# Reading mutations in a minibinder for GTP pyrophosphokinase

The target is GTP pyrophosphokinase from Bacilli.

Target sequence: VEDIHEVVRLLRSRKDFEITIERDYITNKKASGYRSYHLIIEYPVQRIEGEKIVICEIQIRTLAMNFWATIEHTLNYKYMGEYPQELHNRLIRAAEAAFLLDKEMSEIREEIMEANYYFSDKKKNVD

Starting binder, the first reference: QLEFEPGAYIGAPEADVPADASSPEAREARRLAERALRRLVEILIRILRRMGLTPEQYQIYVVEIRITPEEIRLRIEIVPNPQ

This is the structural model for those sequences.
């Protein structure tokens, strides 16, 4: 999750194009529970006759959100009218669980890296 | 051919080009779209590399290239690889 926000931060610092719309659906999930980061940019292409604007939509996903998007797309595309609301609510809860797991794993990894650095520095006395 | 090497960040492109792409205006719009796309993908690859993310972890998919008389539109997804 934090990798995605860093990618977005680096994109914001670019001067090659303008970001006109940002939608942080990682923090503010859609009603369906889907989580991604959505950008709309306007990219100027330079020509002798002047600038031409190319519009680009960029979506950035986590692994958990890619799995959720695949399931949701399959269900909504093929099961119109046959699925009760409670199944949809279960899918939303599953998407939230995947997001929380992804976030937790990122935090655990960071803590393990910090612990390894600390112990390595403190015990490096044999050599 | 749509072959991307395993070390590349780029997934197979899926592009939808207007049926009537033979006009001079359509060909020019296509060239502009391709230039913009190449530059954007290069920027995205540099960002991913700077963050230490590898092609085995993330890939870039060009989902749509849309050219109409009113606009040139690209759609790109940055997607983690399941592994």
């Amino acid at each position: 999750v934090e990798d995605i926000h860093e990618v977005v931060r680096l994109l914001r610092s670019r001067k090659d194009f303008e970001i006109t719309i940002e939608r942080d659906y990682i923090t503010n999930k859609k009603a369906s529970g889907y989580r991604s980061y959505h950008l709309i940019i306007e990219y100027p292409v330079q020509r002798i006759e002047g600038e031409k604007i190319v519009i680009c939509e960029i979506q950035i996903r986590t692994l958990a959100m890619n799995f959720w998007a695949t399931i949701e797309h399959t269900l909504n595309y093929k099961y119109m009218g046959e699925y009760p609301q409670e199944l949809h609510n279960r899918l939303i809860r599953a998407a939230e669980a995947a997001f929380l797991l992804d976030k937790e794993m990122s935090e655990i990894r960071e803590e393990i890296m910090e612990a390894n650095y600390y112990f390595s520095d403190k015990k490096k006395n044999v050599d | 051919q749509l072959e991307f090497e395993p070390g590349a960040y780029i997934g197979a492109p899926e592009a939808d080009v207007p049926a009537d792409a033979s006009s001079p205006e359509a060909r020019e719009a296509r060239r502009l779209a391709e230039r913009a796309l190449r530059r954007l993908v290069e920027i995205l690859i540099r960002i991913l590399r700077r963050m230490g993310l590898t092609p085995e972890q993330y890939q870039i998919y060009v989902v749509e290239i849309r050219i109409t008389p009113e606009e040139i539109r690209l759609r790109i997804e940055i997607v983690p690889n399941p592994q």

All structures here are predictions, and every verdict on binding comes from scoring their interfaces, not from measurement.

## The binder's first helix and third strand

Q: Binder A36, in the helix, touches target Y43 and V54, while binder I72, in the strand, touches target K52 and V54. What does A36→S + I72→F do?

A: Computed binding goes down sharply, so the reference stays. Both new residues keep the old partners, which leaves the drop largely unexplained, and neither mutation can be blamed alone.

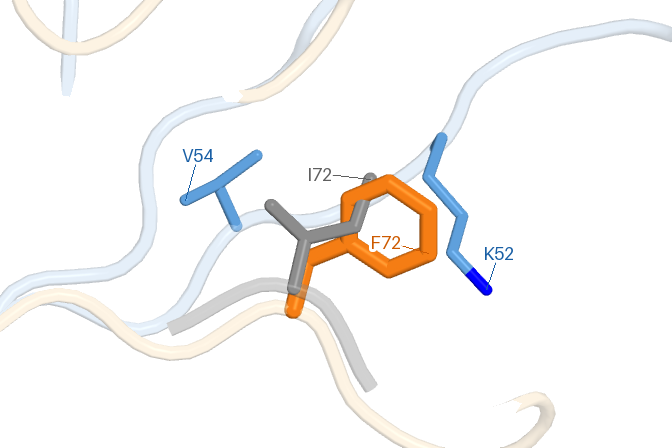
Binder I72→F beside target K52 and V54, with the old side chain gray, the new one orange and target residues blue. In every panel, a dashed line is a polar contact in that particular model; the description keeps to bonds found in a majority of the models.

Q: In the helix, L40 rests on target F17, I41, Y43 and C56, and M51 on target D3, E6, V7 and L10. How does L40→V + M51→L fare?

A: It scores about the same and is not kept. V40 retains only Y43, and L51 loses D3. New contacts may compensate, including binder L44 with target I58 and binder L53 with target D3.

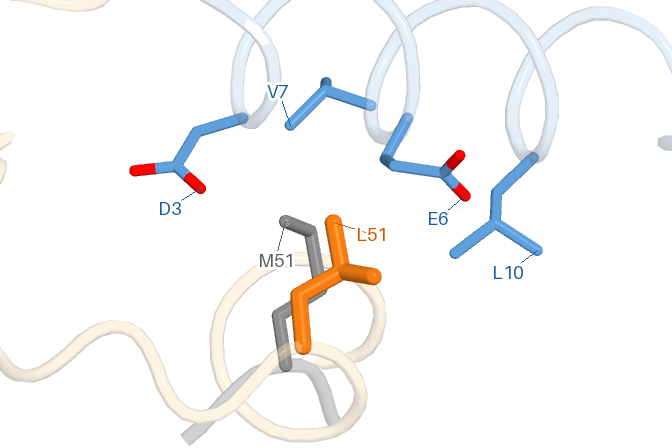
Binder M51→L beside target D3, E6, V7 and L10.

Q: Strand residue V79 touches only target N66. What follows from V79→I?

A: Computed binding goes up, and this mutant becomes the reference. I79 reaches target T62 and L63 as well as N66. Isoleucine probably covers more surface while keeping the β-branched shape that suits a strand.

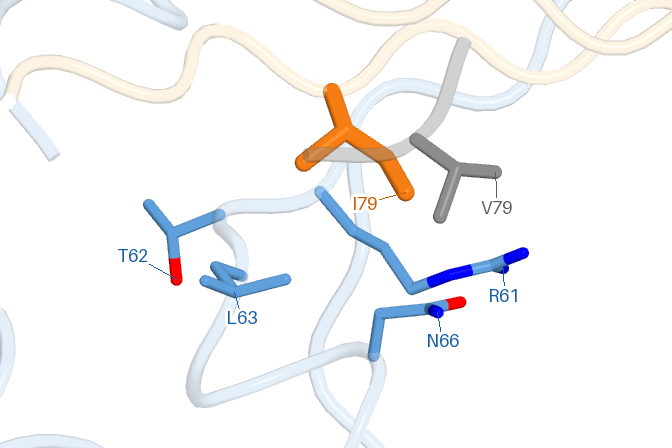
Binder V79→I among target R61, T62, L63 and N66.

Q: Next door, I78 lies against target I58 and I60, and its backbone pairs with target Q59 and R61. What about I78→Y?

A: The mutant is far inferior by the score. Y78 keeps the backbone bonds and I60 but trades I58 for target V7, suggesting that the ring cannot settle where isoleucine fits.

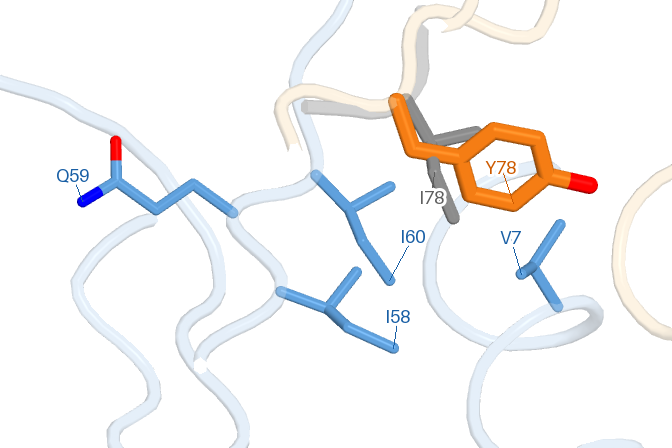
Binder I78→Y with target V7, I58, Q59 and I60.

Q: Strand residue L74 covers target V54 and C56 and pairs its backbone with target I55 and E57. How does L74→S compare?

A: It is computed to be strongly unfavorable. The backbone bonds survive, but the side-chain packing disappears. Serine is probably too short to fill this space.

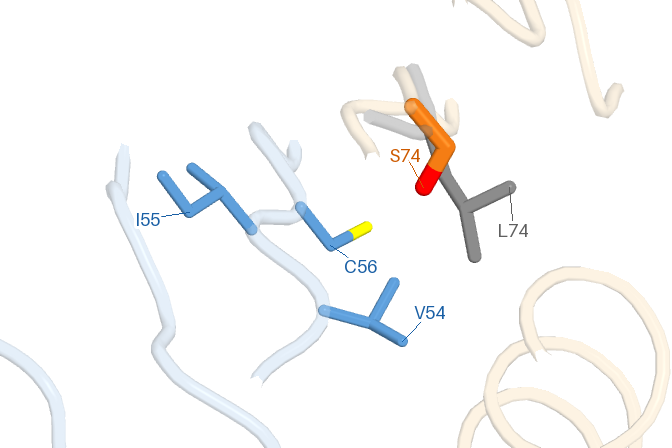
Binder L74→S opposite target V54, I55 and C56.

Q: L40 sits on the hydrophobic patch around target F17 and Y43, and I79 on target T62, L63 and N66. What happens with L40→R + I79→R?

A: Computed binding goes down steeply. R40 loses Y43, while R79 gives up its packing and lies near the positive target R61. A charge on a greasy patch, repulsion, or both could be responsible.

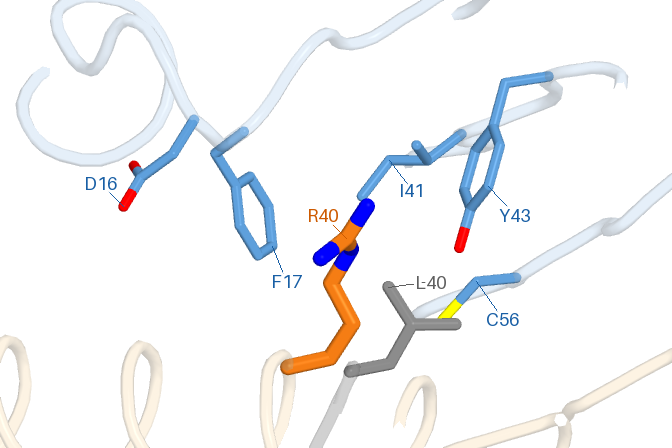
Binder L40→R amid target D16, F17, I41, Y43 and C56.

## Along the helix face

Q: Early in the helix, L32 leans on target R47 and K52. What is the effect of L32→Y?

A: Computed binding is essentially unchanged, and leucine stays. Y32 adds contacts with target V45 and G50, including a hydrogen bond to the G50 backbone. Extra contacts do not always improve a prediction.

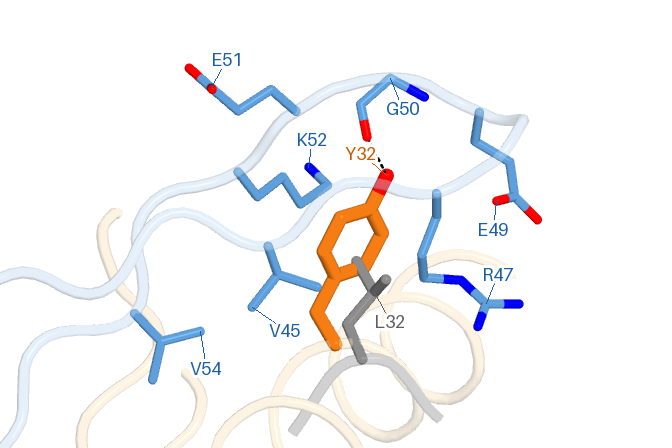
Binder L32→Y near target V45, R47, G50 and K52.

Q: Loop residue G11 has no lasting contact with the target, whereas M51 meets target D3, E6, V7 and L10. Where does G11→I + M51→L land?

A: It is inferior by the score. I11 finds no partner, L51 loses D3, and binder I79 slips off target T62 and L63. The cost could come from losing either glycine's flexibility or methionine's reach.

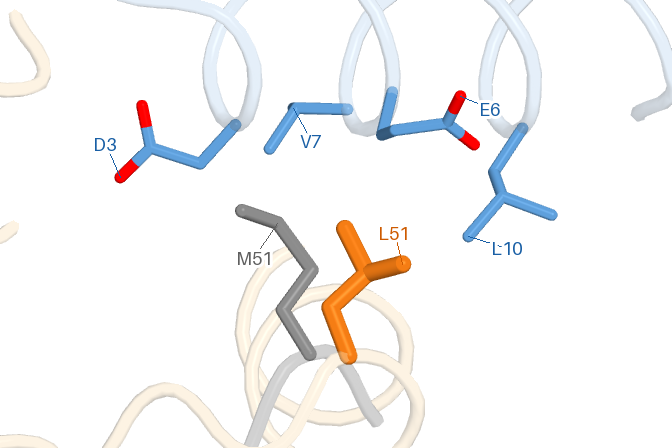
Binder M51→L facing target D3, E6, V7 and L10.

Q: Helix residue R46 lies close to another positive side chain, target R14. What does R46→E bring?

A: The score hardly moves, so the reference keeps arginine. E46 does form a salt bridge with R14, but water may screen this pair enough that it matters little.

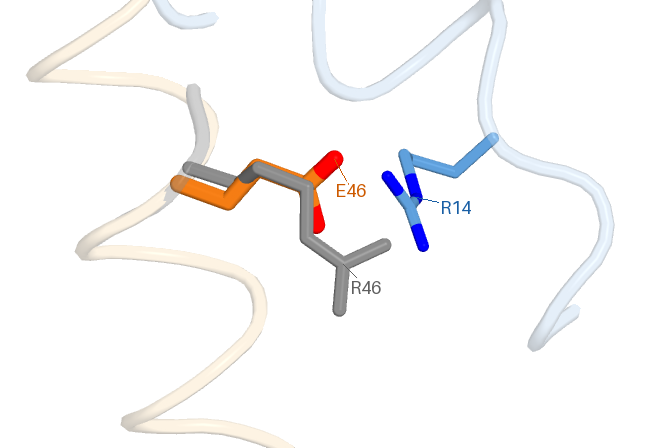
Binder R46→E next to target R14.

Q: L32 touches target R47 and K52, and M51 lies along the target helix from D3 to L10. How does L32→F + M51→W turn out?

A: It is computed to be highly unfavorable. The prediction cannot place the binder reliably, so no contacts can be read. Since position 32 accepts tyrosine, the bulky tryptophan is the likelier cause, though it is not tested alone.

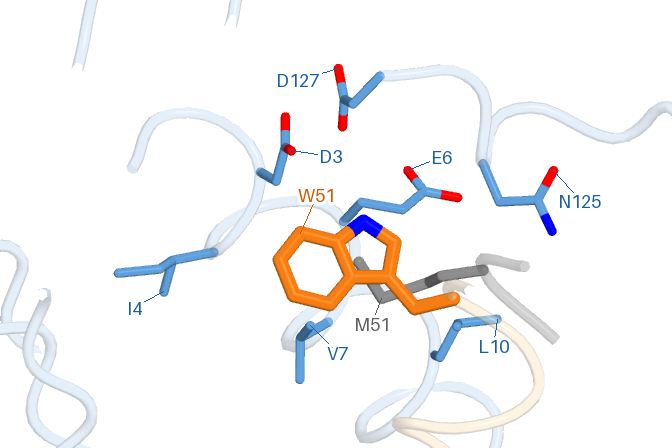
Binder M51→W with target residues including D3, I4, E6, V7 and L10.

## The strand pairing and the helix beside it

Q: In mid-strand, I76 touches target C56 and makes backbone bonds to target E57 and Q59. What comes of I76→N?

A: Computed binding goes down a long way. The binder shifts, and N76 holds no stable contact. A hydrophobic, strand-favoring side chain may be needed here to keep the backbones paired.

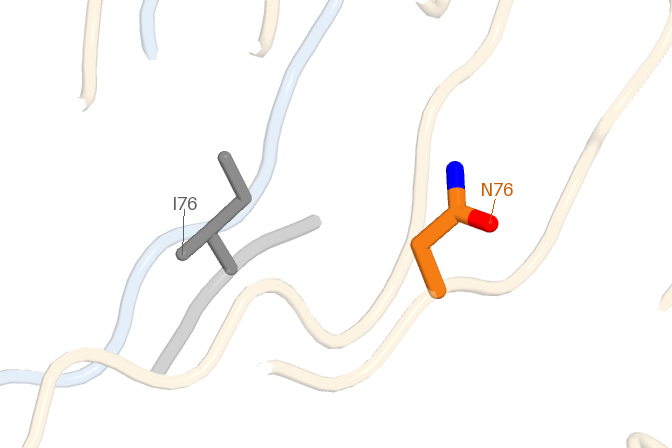
Binder I76→N, with the old binder overlaid on the new pose and no target residue close enough to draw.

Q: Back in the helix, L32 still rests against target R47 and K52. What about L32→I?

A: The mutant ties with the reference, more or less, and is set aside. I32 keeps both partners and adds target V45. As with tyrosine, more packing here seems to earn little.

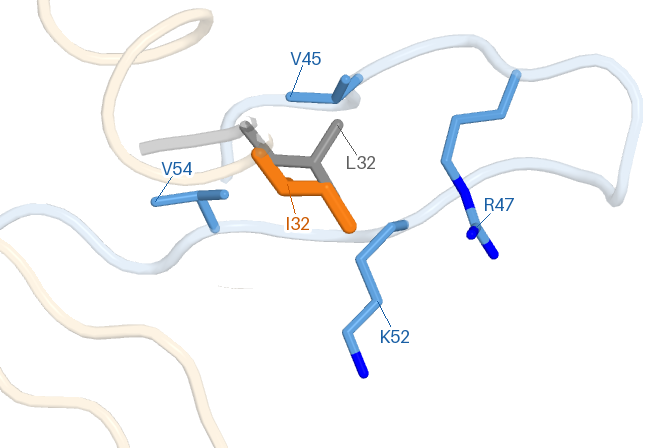
Binder L32→I beside target V45, R47, K52 and V54.

Q: L40 contacts target F17, I41, Y43 and C56, and P80, at the strand's end, contacts target D3 and I60. What does L40→I + P80→Q do?

A: It is computed to be roughly neutral and is not carried forward. I40 loses F17, while Q80 replaces proline's packing with backbone bonds to target R61 and L63. Unlike proline, glutamine has a backbone NH to donate. Both mutations may be mild, or they may cancel.

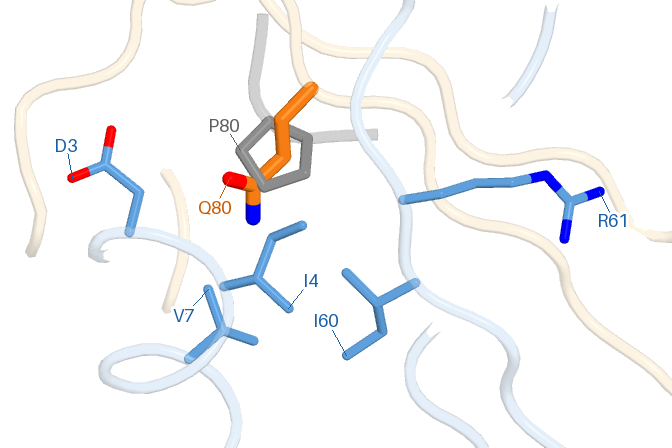
Binder P80→Q near target D3, I4, V7, I60 and R61.

Q: The side chain of L74 lies on target V54 and C56, within the paired stretch of strand. How does L74→K fare?

A: By the score it is far inferior. The binder adopts a different pose, in which K74 has no consistent partner. Burying lysine's charge in the original site is probably too costly.

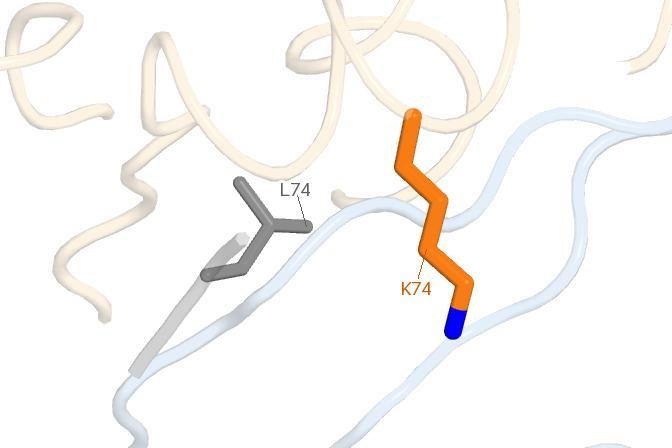
Binder L74→K, with the old binder superimposed on the new pose and no target residue near enough to show.

Q: With L32 on target R47 and K52, and L74 on target V54 and C56, what results from L32→E + L74→N?

A: The pair is computed to be favorable and becomes the reference. E32 forms a salt bridge with target R47, despite lying near the negative target E49. N74 keeps the backbone pairing and C56 and hydrogen-bonds to target Y43. Unlike serine, asparagine seems long enough to reach these partners, and unlike lysine it is uncharged. Either mutation could supply the gain.

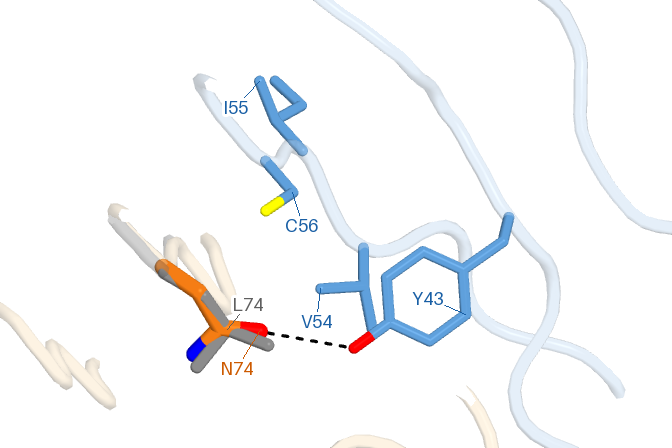
Binder L74→N with target Y43, V54, I55 and C56.

Q: Loop residue E5 makes no regular target contact, and N74 now engages target Y43 and C56. What happens with E5→P + N74→L?

A: Computed binding holds about level, so the reference retains E5 and N74. P5 gains no partner, and L74 exchanges the Y43 bond for contact with target V54. Leucine and asparagine look comparable here, which hints that E32 drives the preceding gain, although the added proline clouds the comparison.

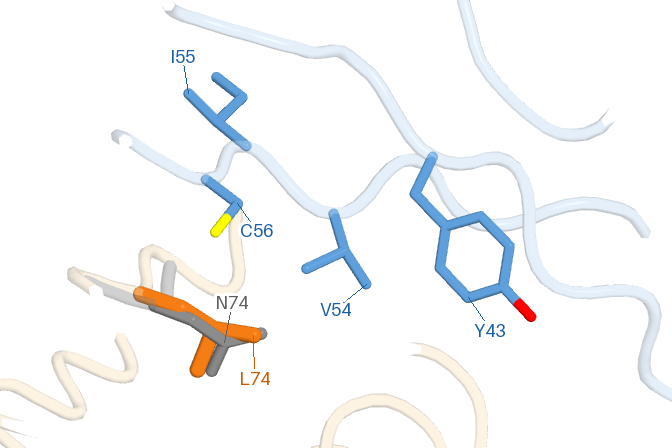
Binder N74→L with target Y43, V54, I55 and C56.

## Around the target's N-terminal helix

Q: In the binder's tail, N81 grazes target L63, and P82 touches target D3 and R109. What is the effect of N81→W + P82→I?

A: Computed binding goes down heavily. The pose shifts, and neither new residue settles on the target. Proline's rigidity may help position the tail, or tryptophan may not fit.

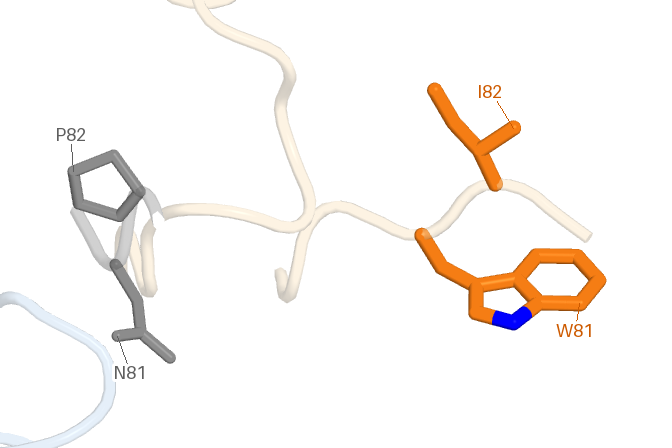
Binder N81→W + P82→I, with the old binder laid over the new pose and no target residue close enough to draw.

Q: M51 still meets target D3, E6, V7 and L10. What does M51→L do by itself?

A: It is computed to be strongly unfavorable. L51 again loses target D3, and binder P80 loses it too. Methionine's longer, flexible chain probably fits this helix better. The earlier mutants carrying L51 range from neutral to plainly inferior, so context matters; in both, binder L53 picks up D3, which may soften the loss.

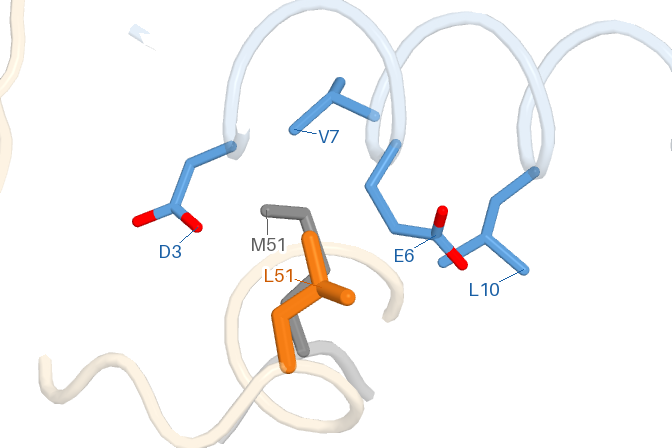
Binder M51→L against target D3, E6, V7 and L10.

## The whole interface

The best design carries L32→E + L74→N + V79→I. It is far superior to the start by the score, and its interface is predicted with confidence.

Final sequence: QLEFEPGAYIGAPEADVPADASSPEAREARREAERALRRLVEILIRILRRMGLTPEQYQIYVVEIRITPEEIRNRIEIIPNPQ

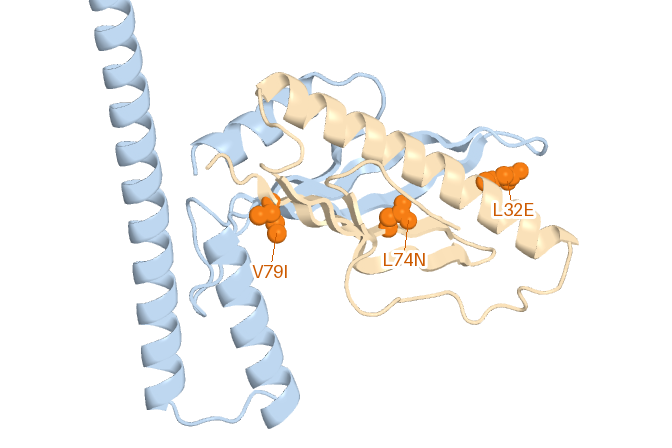
The final complex, with the target pale blue, the binder pale orange and side chains that differ from the start as orange spheres.

The predictions favor a binder strand whose backbone pairs with target I55, E57, Q59 and R61, with isoleucine at binder positions 76 and 78 to cover target C56, I58 and I60, and at 79 to reach target T62, L63 and N66. Binder position 74 does best with an uncharged side chain that reaches target C56: leucine, or asparagine as seen alongside E32.

On the binder helix, they favor methionine at 51 and an aliphatic residue at 40. Position 32 is permissive, and glutamate facing target R47 may help there.

They disfavor serine or lysine at binder position 74, asparagine at 76, tyrosine at 78 and, in most settings, replacing M51. On the weaker evidence of paired mutations, they also argue against arginine at 40 or 79 and for leaving binder A36, I72, N81 and P82 as they are.